A helical minibinder against an actinomycete acyl carrier protein

The starting design is an 81-residue minibinder that lays its first two helices against a largely helical face of an acyl carrier protein from Actinomycetes.

Target sequence: MRIHELFAAVLDLPEQEITDDTAPHNTGQWTSRVHIQLVVALEDVYGITLSAAEIKALTSIGAAHGILTAKGVDAR

Starting design: SEEEERVEEEAYQLIKMLQRALELGDEEDARELAEEVARVYAELVREYPDIEELRRKLGEVIELSREAGSEEAVRILESAL

Predicted starting complex, target first:
């Protein structure tokens, strides 16, 4: 599954409305509760475990790309 | 119920995330995660007052938040008691 597809599903937004710059500060649907749901979804879909530092660094979809790449995951 | 099971799973994941932060974490990262966890957990307790498991586990979440060094997280959770 592509990362934009996963984020669109969890945020309940059309994929066309999100970009790598999509972030909590510009996306009302990205609440603290949804942030936790995104972490769980990333871990489940990609078979990884996110550290507290990585969860904190999950500040945009672009940042999520970077985290997955650093962990050896290709989410394109 | 399916909703109750989903909420209890959400609460379990919050506790697990905070436990990981304490085991692996930089103190600042653990404190910040504890504040986010506390806000979400307190919301669950308020939204689902009939799910006793949430309130039963509240003391554990408070102690984990205290271990994380977040007085703000503790205050948020204590307001939900």

In the middle of the interface, the binder's first helix covers target Ile36, Val39 and Val40. Around this hydrophobic patch, the two helices form salt bridges with target Arg33, Glu43 and Lys56. All structures and changes in binding described here are computed predictions, not measurements.

The first candidate changes binder leucine 33 to methionine, where the second helix rests against target Ala52. The edit is predicted to diminish binding. The variant cannot be placed reliably on the target, so any explanation is tentative, but branched leucine may fit here better than a longer, more flexible chain. Leucine stays.

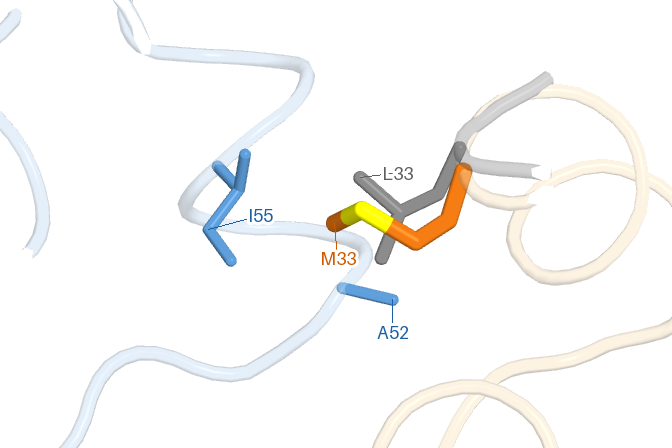
Leucine 33 to methionine, overlaid on the earlier pose near target Ala52 and Ile55, with the old side chain gray, the new one orange and target residues blue. In every panel, a dashed line is a polar contact in that particular model; some don't hold up in repeat predictions, and the text doesn't count them.

On the first helix, glutamine 13 to glutamate alters a side chain lying against target Val40. Predicted binding is essentially unchanged, and the edit is set aside. Glutamate makes the same contact, which probably depends little on charge.

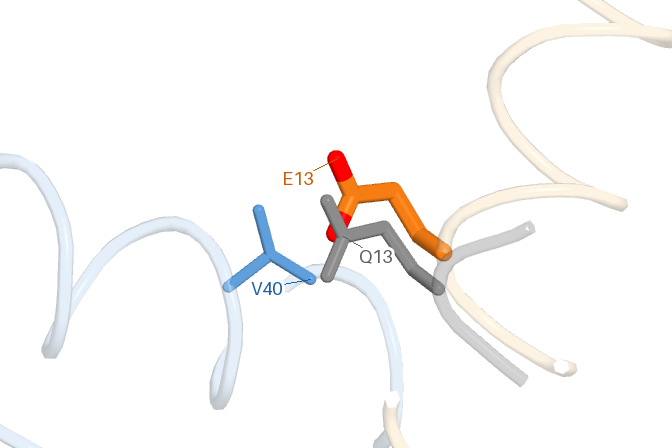
Glutamine 13 to glutamate beside target Val40.

Glutamate 32 to aspartate shortens a second-helix residue that leans on target Lys56 and pairs with its charge. This edit is expected to enhance affinity and enters the working design. Aspartate keeps the salt bridge, perhaps with less flexibility to give up in forming it.

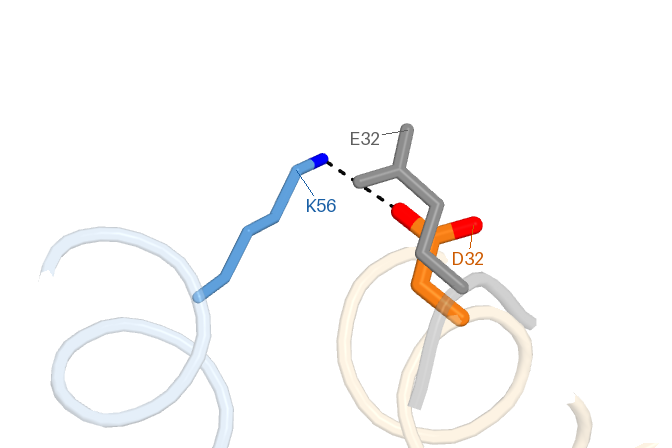
Glutamate 32 to aspartate beside target Lys56.

Further along that helix, valine 40 to tryptophan replaces a residue nestled against target Ser32 and Arg33. The predicted effect is strongly negative, and valine is retained. No dependable arrangement of the complex emerges; the bulky indole plausibly lacks room where the chains approach closely.

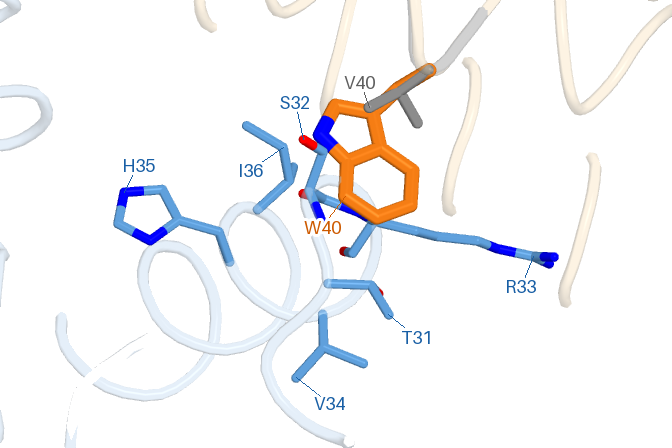
Valine 40 to tryptophan, overlaid on the earlier pose beside target Thr31 through Ile36.

Next door, arginine 39 to tryptophan changes a side chain that only grazes target Ser32. It is predicted to diminish binding greatly, so arginine stays. The variant's placement is again uncertain, and losing so faint a contact does not explain so large an effect.

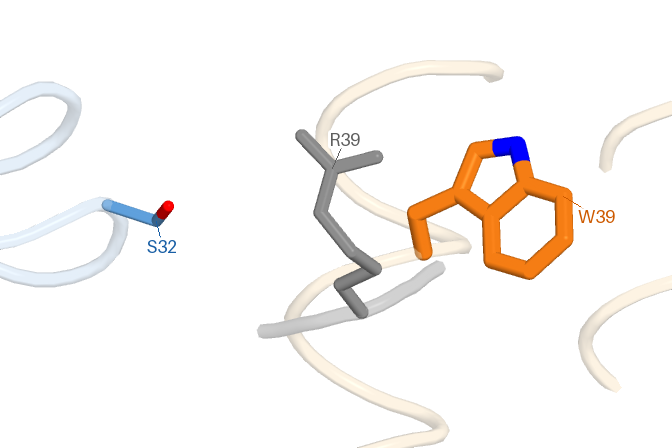
Arginine 39 to tryptophan near target Ser32.

Leucine 24 to glutamate puts a charge at a first-helix position with no lasting target contact. A large gain in affinity is expected, and the candidate becomes the working design. Binder Glu24 lies against target Ser51 and hydrogen-bonds to the backbone of target Ala52. That alanine begins a helix, so the carboxylate probably caps an exposed backbone amide, which leucine cannot do.

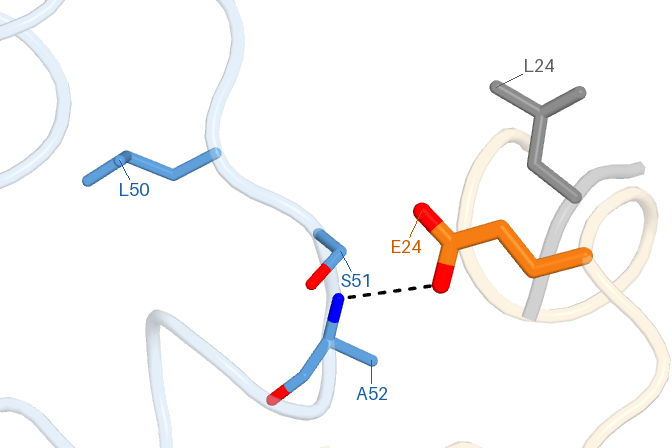
Leucine 24 to glutamate beside target Leu50, Ser51 and Ala52.

Midway along the first helix, methionine 17 to glutamine alters a residue covering target Ile36 and Val39. The predicted effect is negative, and the edit is dropped. Glutamine merely brushes those residues and target Val40, suggesting that its polar amide is a poor cover for the hydrophobic patch.

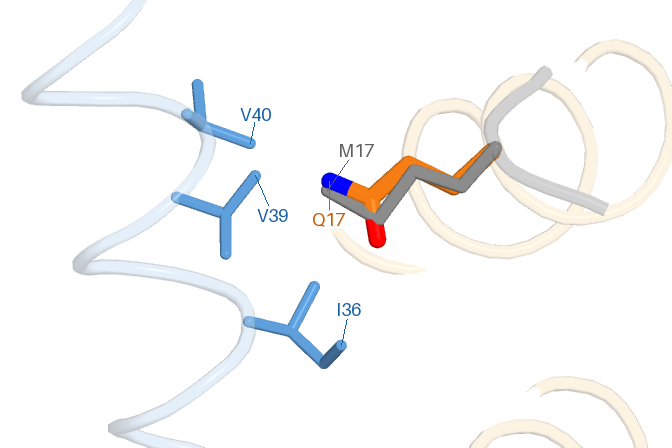
Methionine 17 to glutamine near target Ile36, Val39 and Val40.

Another candidate combines methionine 17 to arginine, over the same patch, with glutamate 24 to isoleucine, at the contact with target Ser51 and Ala52. The pair is expected to reduce affinity, and neither edit is kept. Arginine touches target Val40 and forms a salt bridge with target Glu43, while isoleucine finds no stable partner. Uncovering part of the patch, losing the backbone hydrogen bond, or both could be responsible.

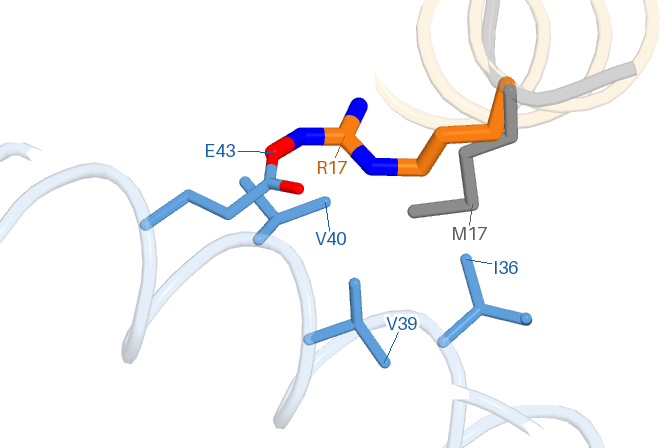
Methionine 17 to arginine near target Ile36, Val39, Val40 and Glu43.

On the binder's second helix, glutamate 43 to arginine reverses a charge in glancing contact with target Arg33. This is predicted to diminish binding, so glutamate remains. The new arginine makes no persistent contact and may be repelled by the target's arginine.

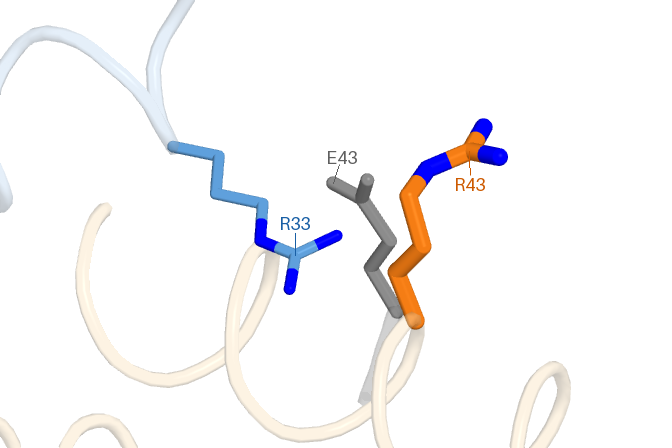
Binder glutamate 43 to arginine near target Arg33.

Methionine 17 to tyrosine comes together with glutamate 36 to leucine. In the working design, the methionine covers target Ile36 and Val39, while the second-helix glutamate only skims target Ser32, His35 and Ile36. The pair is predicted to boost binding, and both edits are carried forward. Tyrosine spreads across target Ile36, Val39, Val40, Glu43 and Ile55, hydrogen-bonding to that glutamate, and leucine settles against target Ser32 and Ile36. Elsewhere, binder Glu10 loses its packing against target Arg33 and a hydrogen bond to target Gln37, and binder Asp29 leaves target Ala52. Broader hydrophobic burial probably outweighs these losses, though neither edit can be credited alone.

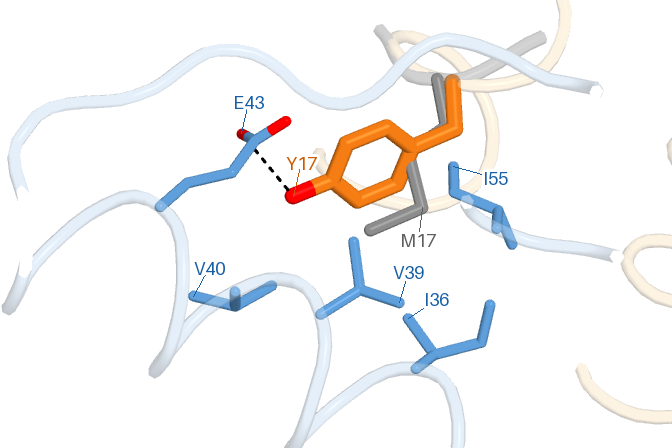
Methionine 17 to tyrosine among target Ile36, Val39, Val40, Glu43 and Ile55.

Glutamate 5 to arginine, in the first helix, and leucine 81 to alanine, at the chain's end, change residues that do not engage the target. The predicted effect is neutral, and neither is adopted. Their replacements also stay out of the interface, which likely explains the result.

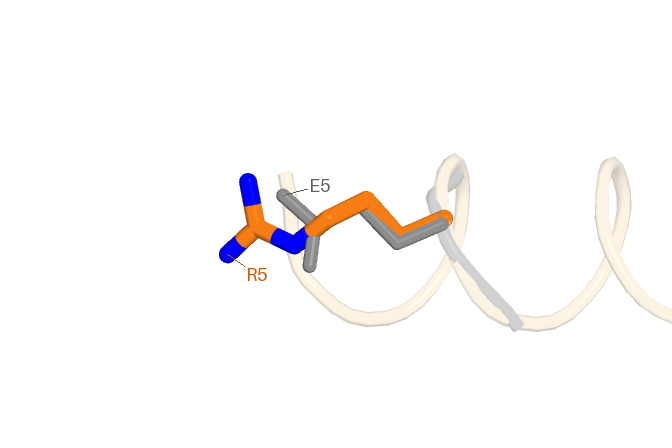
Glutamate 5 to arginine, with no target residue close enough to draw.

Binder glutamate 43 to arginine is then tried in the updated working design, where the glutamate still grazes target Arg33. Once more it is expected to reduce affinity and is discarded. Arginine again finds no partner, although binder Glu10 regains its hydrogen bond to target Gln37. The repeated result is consistent with charge repulsion.

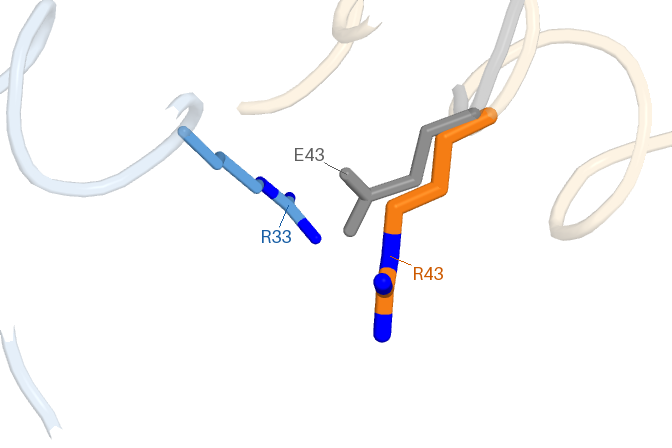
Binder glutamate 43 to arginine, shown with target Arg33.

Aspartate 29 to asparagine neutralizes a second-helix residue that touches target Ala53 and forms a salt bridge with target Lys56. Expected affinity hardly moves, and aspartate stays. Asparagine loses the bridge but lies against both target Ala52 and Ala53. The added packing may compensate, or binder Asp32 may be partner enough for the lysine.

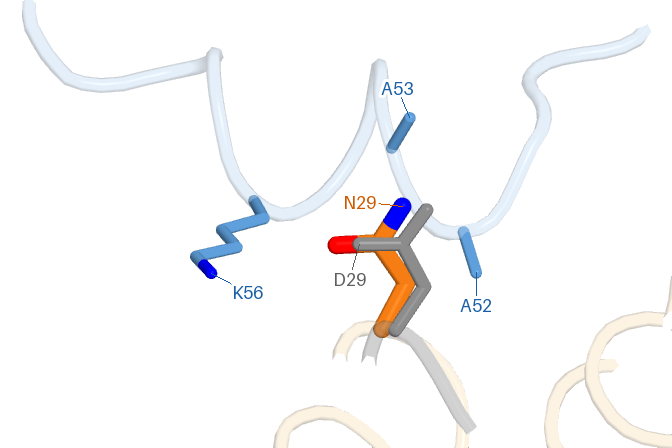
Aspartate 29 to asparagine near target Ala52, Ala53 and Lys56.

Glutamate 10 to alanine, at a first-helix salt bridge with target Arg33, is paired with arginine 75 to glutamate, outside the interface on the fourth helix. The predicted effect is negative, and both are left behind. Neither new residue engages the target. Binder Glu43 now pairs with target Arg33, while binder Leu44 loses contact with it. Disturbance around that arginine seems the likelier cause, but the edits are not separated.

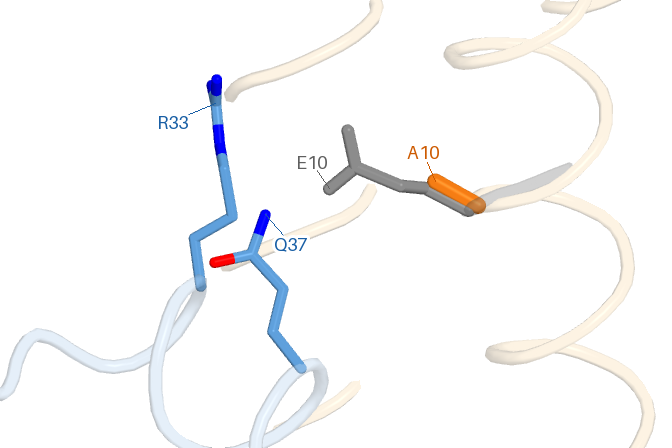
Glutamate 10 to alanine near target Arg33 and Gln37.

Glutamate 9 to glutamine removes a first-helix charge that has no regular target partner. Binding is predicted to stay about level, and the working design is unchanged. Glutamine is likewise unengaged, so this charge probably matters little.

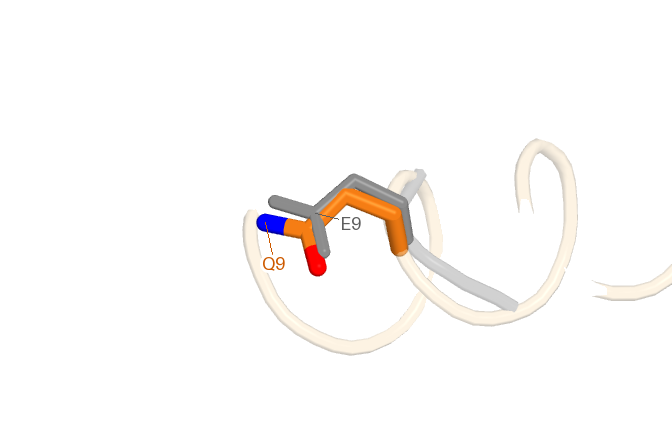
Glutamate 9 to glutamine, with no target residue near enough to show.

Also on the first helix, glutamine 13 to methionine accompanies arginine 20 to histidine. The glutamine touches target Val40, while the arginine pairs with target Glu43, rests on target Thr49 and hydrogen-bonds to the backbone of target Leu50. No clear change in affinity is expected, and neither edit is retained. Methionine keeps the valine contact, whereas histidine holds none of arginine's. Binder Glu10 gains a hydrogen bond to target Gln37, and binder Leu33 reaches target Ile55, so gains may offset losses.

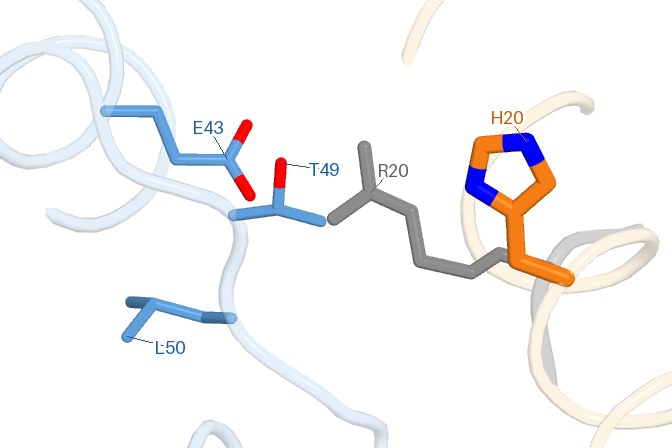
Arginine 20 to histidine near target Glu43, Thr49 and Leu50.

The best design overall carries methionine 17 to tyrosine, leucine 24 to glutamate, glutamate 32 to aspartate and glutamate 36 to leucine. Its interface is modelled with confidence, and it is predicted to bind far better than the starting design.

Final design: SEEEERVEEEAYQLIKYLQRALEEGDEEDARDLAELVARVYAELVREYPDIEELRRKLGEVIELSREAGSEEAVRILESAL

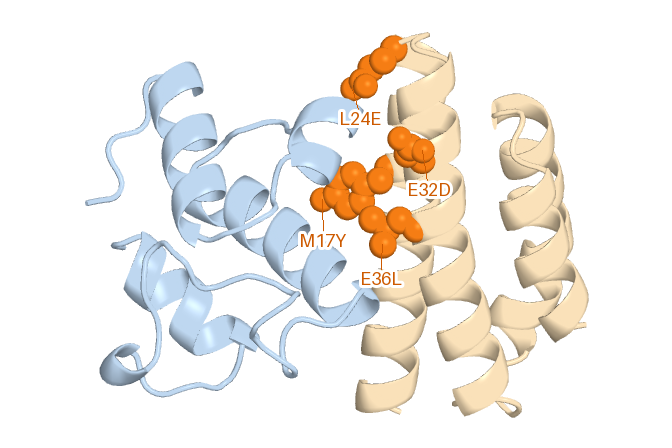
The final complex, with the target pale blue, the binder pale orange and side chains that differ from the start as orange spheres.

Against this target, the predictions favor a well-covered hydrophobic center with polar anchors around it. Binder Tyr17 and Leu36, favored as a pair, join Leu14 over the patch around target Ile36. The clearest single gain comes from glutamate at binder position 24, which reaches the backbone of target Ala52. Acidic side chains suit the basic edges: binder Asp32 at target Lys56, and binder Glu10, Glu43 and Glu47 near target Arg33. Binder Lys16 and Arg20 answer target Glu43, although the arginine appears replaceable when position 13 is methionine.

The predictions also favor keeping binder Leu33 and the compact binder Val40. They argue against tryptophan at binder position 39 or 40, methionine at 33, glutamine at 17, arginine at 43, and a nonpolar side chain in place of the glutamate at 24.